Target, an HpcH/HpaI aldolase/citrate lyase domain-containing protein from Pseudomonadota: MKKLGYDRETAIWAMMETPRGILAADRIAAGTDRLACFVMGTNDLAKDLRLAPTPAREGFATSFGLALLAARAFGLAILDGVYGDLQDAEGFEQECRQGVMLGFDGKTLVHPKQIGPANDLFRPSADAIAHATRMLAAWKDAEAQGKGVATLDGKMIEHLHIQDAQRLLALDHAIKTRG

Starting design, a 74-residue minibinder: RDLYRRAVAVPGLDAPDPNDPRSVLDLEVRGMTEDEVVALARRLHDAARRRGRRPSVAVAVSSSGRYHIFLRVR

The site centres on the target strands spanning Ile12 to Met16 and Gly106 to Leu109, flanked by helices bearing Ile28, Ile115, Asn119 and Arg178. The binder's first and second strands pair with these target strands through backbone hydrogen bonds. All interfaces here are model-generated, and effects on binding are predicted from them, not measured.

## Round 1: L25I

Binder Leu25 packs against target Leu109, His111, Pro112 and Ile115. With L25I, computed binding goes down. Isoleucine keeps Pro112 and Ile115 but loses Leu109 and His111, probably because its earlier branching fits this patch less well.

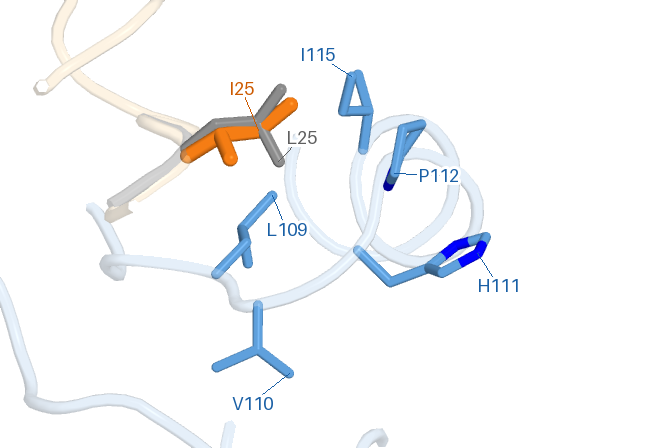
L25I beside target Leu109, His111, Pro112 and Ile115, with the old side chain gray, the new one orange and target residues blue. Dashes in these pictures mark polar contacts in a single prediction; the text follows the consensus of the predictions, so the two can differ.

## Round 2: A7R

Binder Ala7 lies against target Trp13 and pairs with its backbone. A7R is a poorer predicted binder. The arginine packs on target Ile12 instead, and the backbone bond from binder Arg5 to target Met15 also disappears. A long, charged side chain seems to disturb the strand pairing.

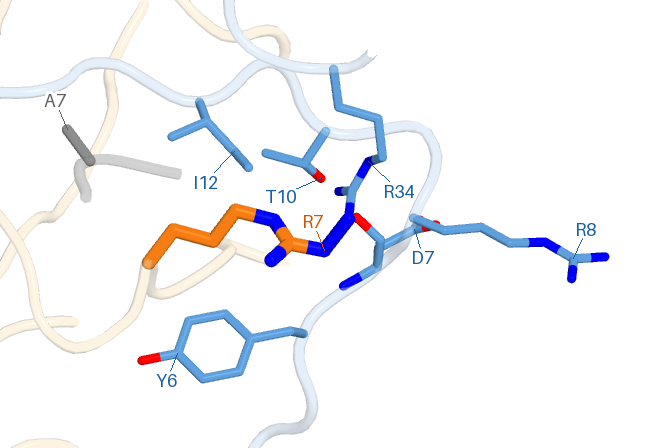
A7R near target Arg8, Thr10 and Ile12, with the old binder superposed on the new pose.

## Round 3: E34D

E34D shortens a helix residue of the binder that touches target Leu4. Computed binding falls sharply. No reliable pose emerges, so the contacts offer no explanation.

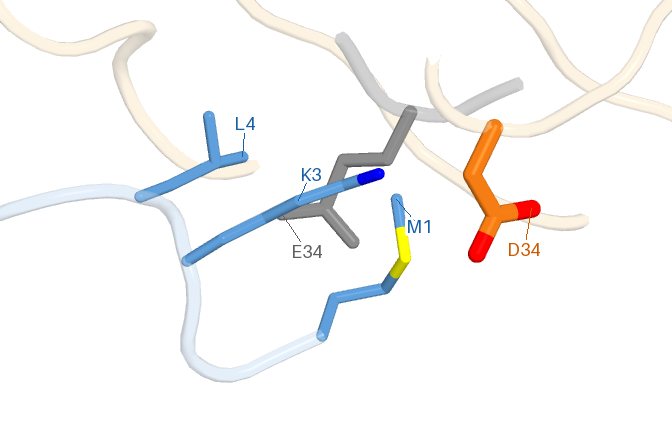
E34D with target Met1, Lys3 and Leu4.

## Round 4: R74K

Binder Arg74 rests against the like-charged target Arg178. R74K gives a poorer predicted binder. Lysine retains both the packing and the charge, so any repulsion presumably remains. Binder Ser23 loses target Ile115, but the cause of the decline is unclear.

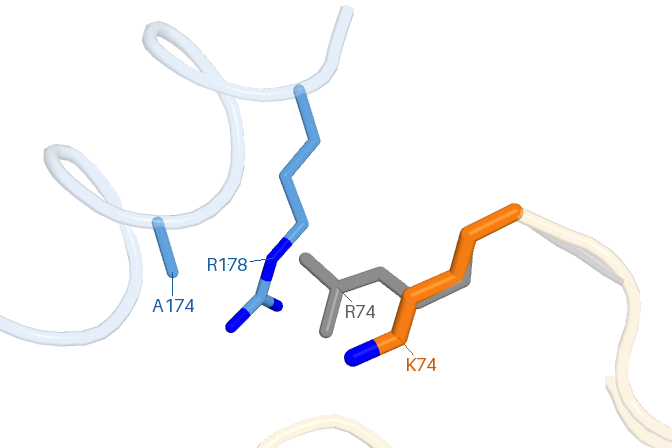
R74K beside target Ala174 and Arg178.

## Round 5: V8R

Binder Val8, in the first strand, only grazes target Leu4 and Ala11. V8R is a much poorer predicted binder. The arginine finds no stable partner. Losing valine's preference for strand geometry may matter, since such faint contacts hardly explain the drop.

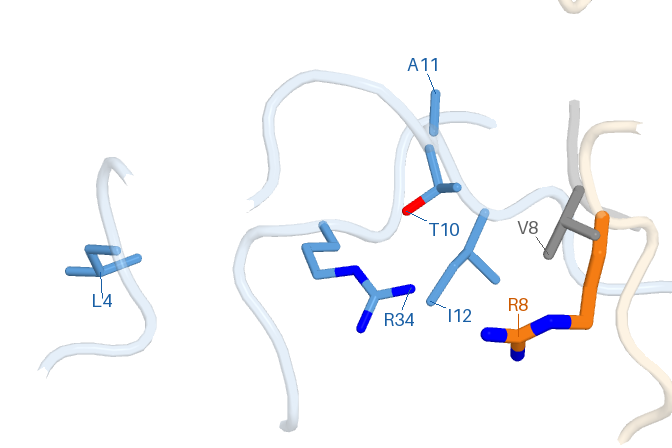
V8R near target Leu4, Ala11, Ile12 and Arg34.

## Round 6: R22F

Binder Arg22 pairs with the backbone of target Lys107, hydrogen-bonds to the Asn119 backbone and packs on Asn119, Phe122, Arg123 and Ile175. R22F sends computed binding far down. Phenylalanine keeps only Ile175, and binder Val24 loses target Leu79, although binder Asp20 gains a salt bridge to target Arg178. The pocket apparently needs a long side chain with a hydrogen-bonding tip.

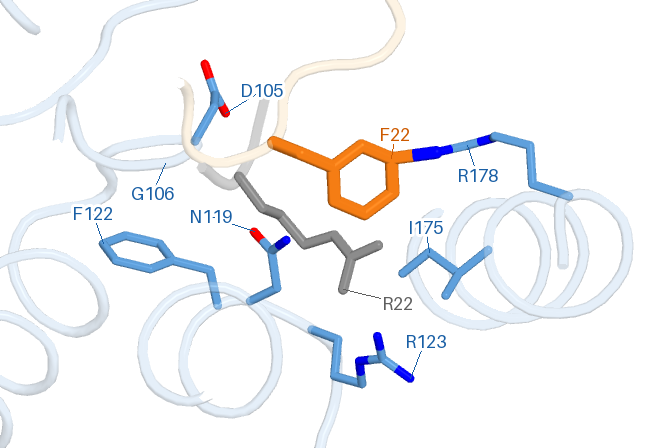
R22F among target Asn119, Phe122, Arg123 and Ile175.

## Round 7: L3R

In the binder's N-terminal loop, Leu3 packs on target Arg20 and Ile28. Computed binding goes down with L3R. The new residue keeps Arg20 and makes backbone hydrogen bonds to target Thr18 and Gly21, but leaves Ile28 and sits near target Arg27. Lost hydrophobic packing and charge repulsion may outweigh the gains.

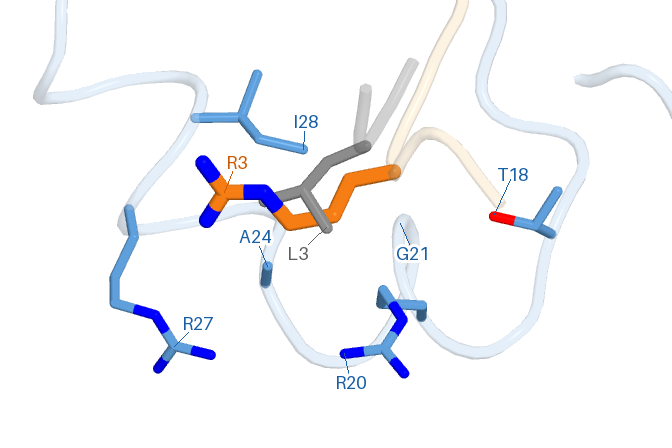
L3R with target Thr18, Arg20, Gly21, Arg27 and Ile28.

## Round 8: R5K

Binder Arg5 packs on target Met15 and pairs with its backbone. R5K is a better predicted binder and becomes the current lead. Lysine preserves these interactions and adds packing and a salt bridge with target Glu17, suggesting that its shorter reach places the charge better. Binder Arg1 also gains a salt bridge to target Asp48, and binder Leu3 now touches target Gly21.

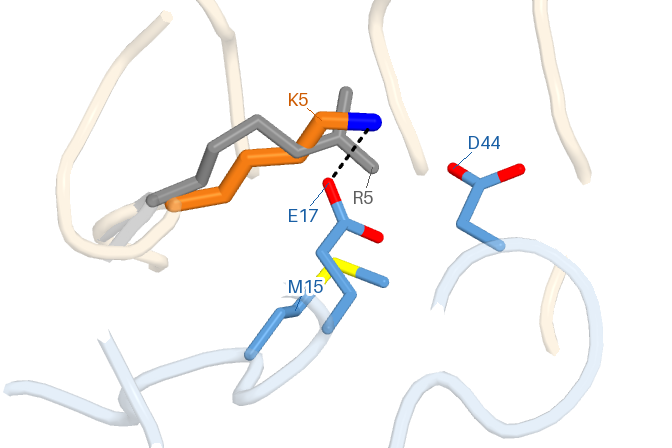
R5K beside target Met15, Glu17 and Asp44.

## Round 9: D2V

In the current lead, which carries R5K, Asp2 merely brushes target Thr18. D2V lowers computed binding. Valine makes no lasting contact, and binder Leu3 loses target Gly21, so the effect may act through the loop's shape.

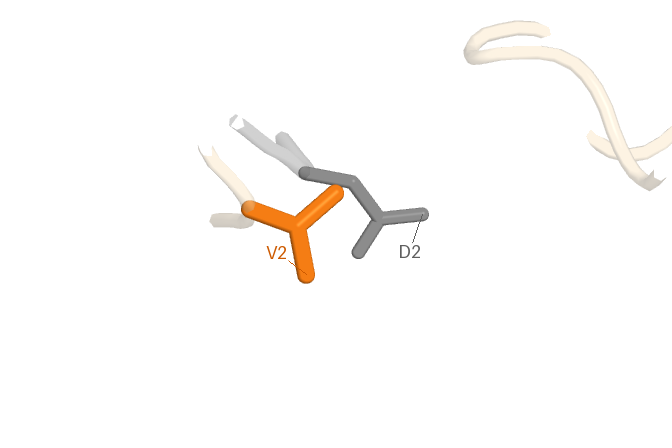
D2V, with no target residue close enough to be drawn.

## Round 10: L25F

L25F places an aromatic ring where the binder's leucine meets target Leu109, His111, Pro112 and Ile115. The result is a poorer predicted binder. Phenylalanine keeps these partners and adds Val110, yet binder Ser23 trades target Ile115 for Leu109 and binder Phe70 loses target Thr108. Taken with L25I, this suggests that leucine's shape matters more than bulk.

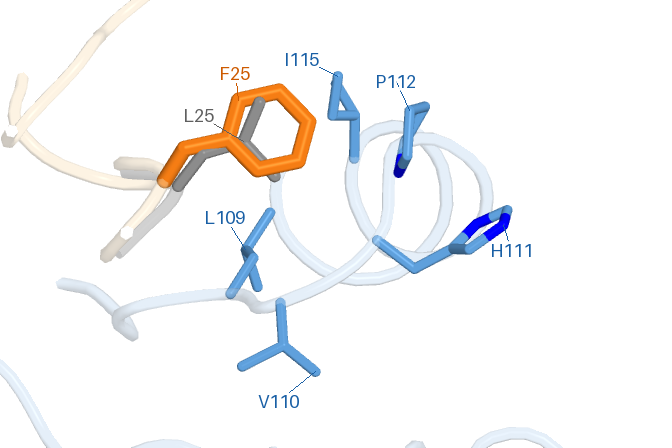
L25F against target Leu109, Val110, His111, Pro112 and Ile115.

## Round 11: Y4L

Binder Tyr4 packs on target Ala14 and Ile28. With Y4L, computed binding drops steeply. Leucine touches Ile12 and Ala14 but misses Ile28. Binder Leu3 loses target Arg20 and Gly21, and binder Lys5 its backbone bond to target Met15. The ring's reach probably holds this segment in place.

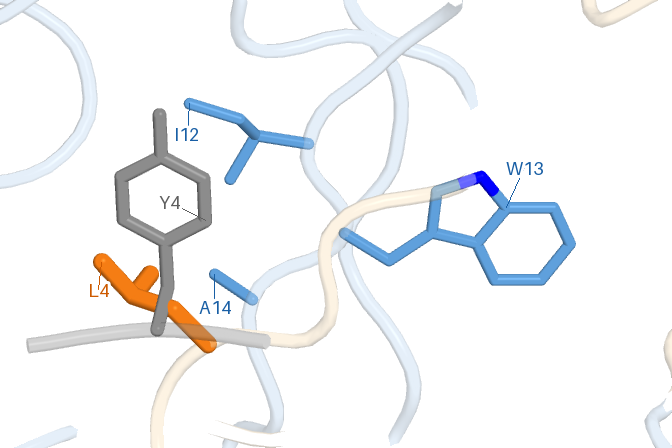
Y4L near target Ile12, Trp13 and Ala14, with the old binder superposed on the new pose.

## Round 12: A7V

A7V enlarges the binder alanine that packs on target Trp13 and pairs with its backbone. Computed binding goes up, and the current lead now carries R5K and A7V. Valine keeps those interactions and extends the backbone pairing to target Ile12. Binder Arg6 gains a hydrogen bond to the target Arg8 backbone, and binder Leu3 bonds through its own backbone to target Thr18. Unlike arginine, a compact, strand-favoring residue appears to steady the pairing.

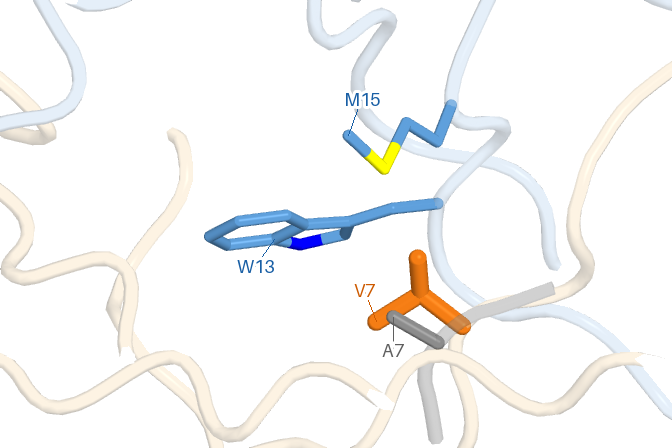
A7V beside target Trp13 and Met15.

## Round 13: L3R

L3R is now made in the current lead, where Leu3 packs on target Arg20 and bonds to Thr18. The variant is a poorer predicted binder. This arginine has no persistent contact, and binder Val7 loses its backbone bond to target Ile12. A positive charge again seems ill suited to this arginine-bearing surface.

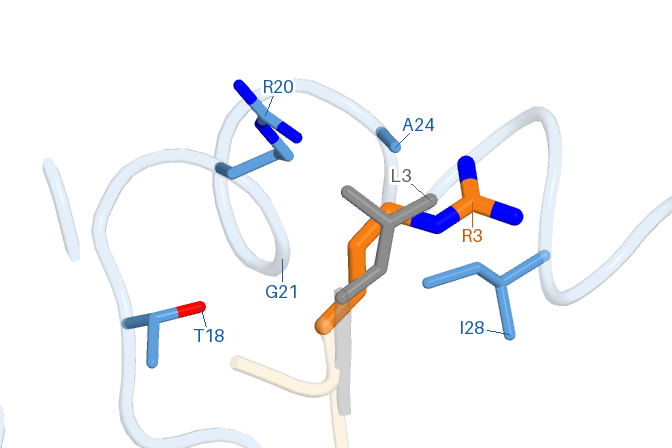
L3R with target Thr18, Arg20, Gly21 and Ile28.

## Round 14: D14P

Binder Asp14 lies in a loop and has no regular contact with the target. D14P makes a far poorer predicted binder. Proline has none either, and binder Arg6 loses its bond to target Arg8. The contacts explain little, but proline may restrict the loop linking the two pairing strands.

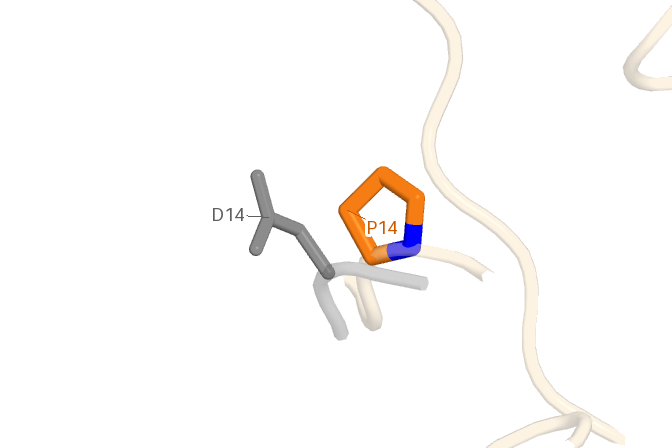
D14P, with no target residue near enough to appear.

## Round 15: S23G

Binder Ser23 packs on target Ile115 and hydrogen-bonds to Asn119. Computed binding declines with S23G. Glycine bonds to Asn119 through its backbone but loses Ile115, and binder Asp26 loses target Val82. Removing the side chain likely costs packing and loosens the strand.

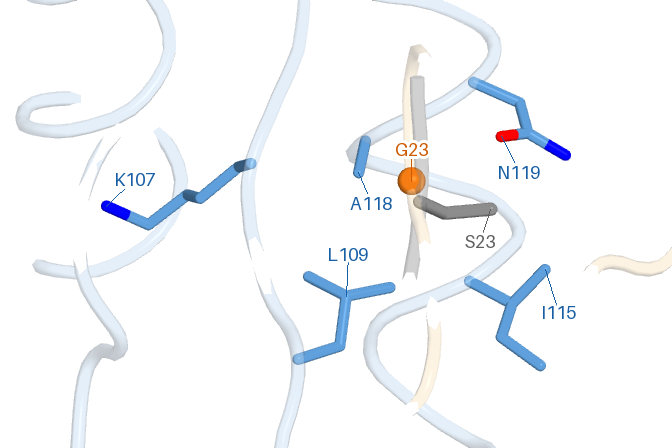
S23G near target Leu109, Ile115 and Asn119.

## Round 16: Y4L

Y4L is made with Val7 present, where binder Tyr4 still rests on target Ala14 and Ile28. Computed binding goes down. Leucine again exchanges Ile28 for Ile12, and the pose shifts, with binder Leu3 replacing Lys5 as the backbone partner of target Met15. This supports a role for tyrosine in keeping the strand in register.

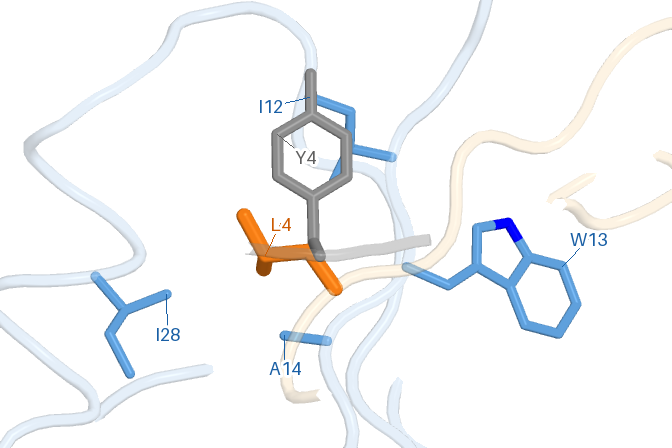
Y4L near target Ile12, Ala14 and Ile28, with the old binder superposed on the new pose.

## Round 17: L3F

L3F replaces the binder leucine that contacts target Thr18 and Arg20. It yields a poorer predicted binder. The strand slips by two residues, so that binder Phe3, Lys5 and Val7 pair with target Met15, Trp13 and Ala11, respectively, and binder Tyr4 leaves target Ala14 and Ile28. Like arginine, the larger ring seems unable to take leucine's place.

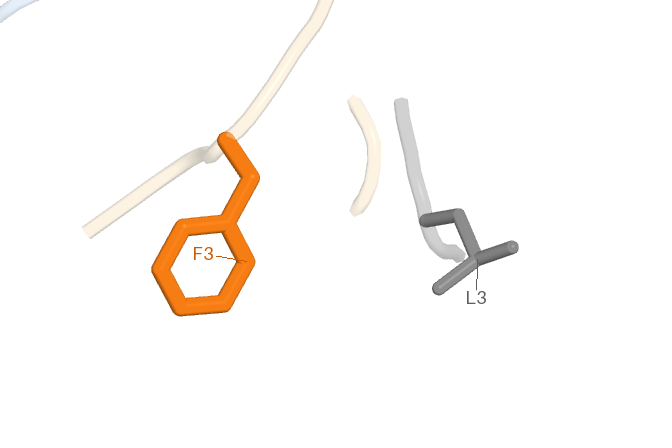
L3F with the old binder superposed on the new pose and no target residue close enough to be drawn.

## Final design

The best design carries R5K and A7V and is a far better predicted binder than the start, with a confidently modelled interface.

Final sequence: RDLYKRVVAVPGLDAPDPNDPRSVLDLEVRGMTEDEVVALARRLHDAARRRGRRPSVAVAVSSSGRYHIFLRVR

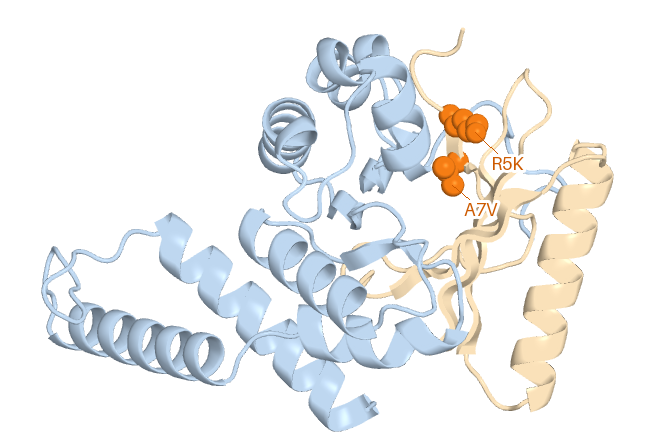
The final complex, with the target pale blue, the binder pale orange and side chains that differ from the start as orange spheres.

## What the target wants

The predictions favor a binder that pairs in register with both target strands. Along the first, they favor lysine at binder position 5 for target Glu17 and valine at 7 against target Trp13, supported by leucine at 3 on target Arg20 and tyrosine at 4 reaching target Ile28.

Along the second, they favor arginine at binder position 22 for the target Asn119 backbone, serine at 23 for target Ile115 and Asn119, and leucine at 25 for the patch around target Pro112. Binder Val24 and Asp26 supply backbone pairing, and binder Phe70 covers target Trp13 and Met15, though none of these was varied.

The predictions disfavor arginine at binder positions 3, 7 and 8, phenylalanine at 3, 22 and 25, leucine at 4, glycine at 23 and isoleucine at 25. They also favor keeping the binder's Asp2, Asp14, Glu34 and Arg74, where sparse contacts are a poor guide to tolerance of mutation.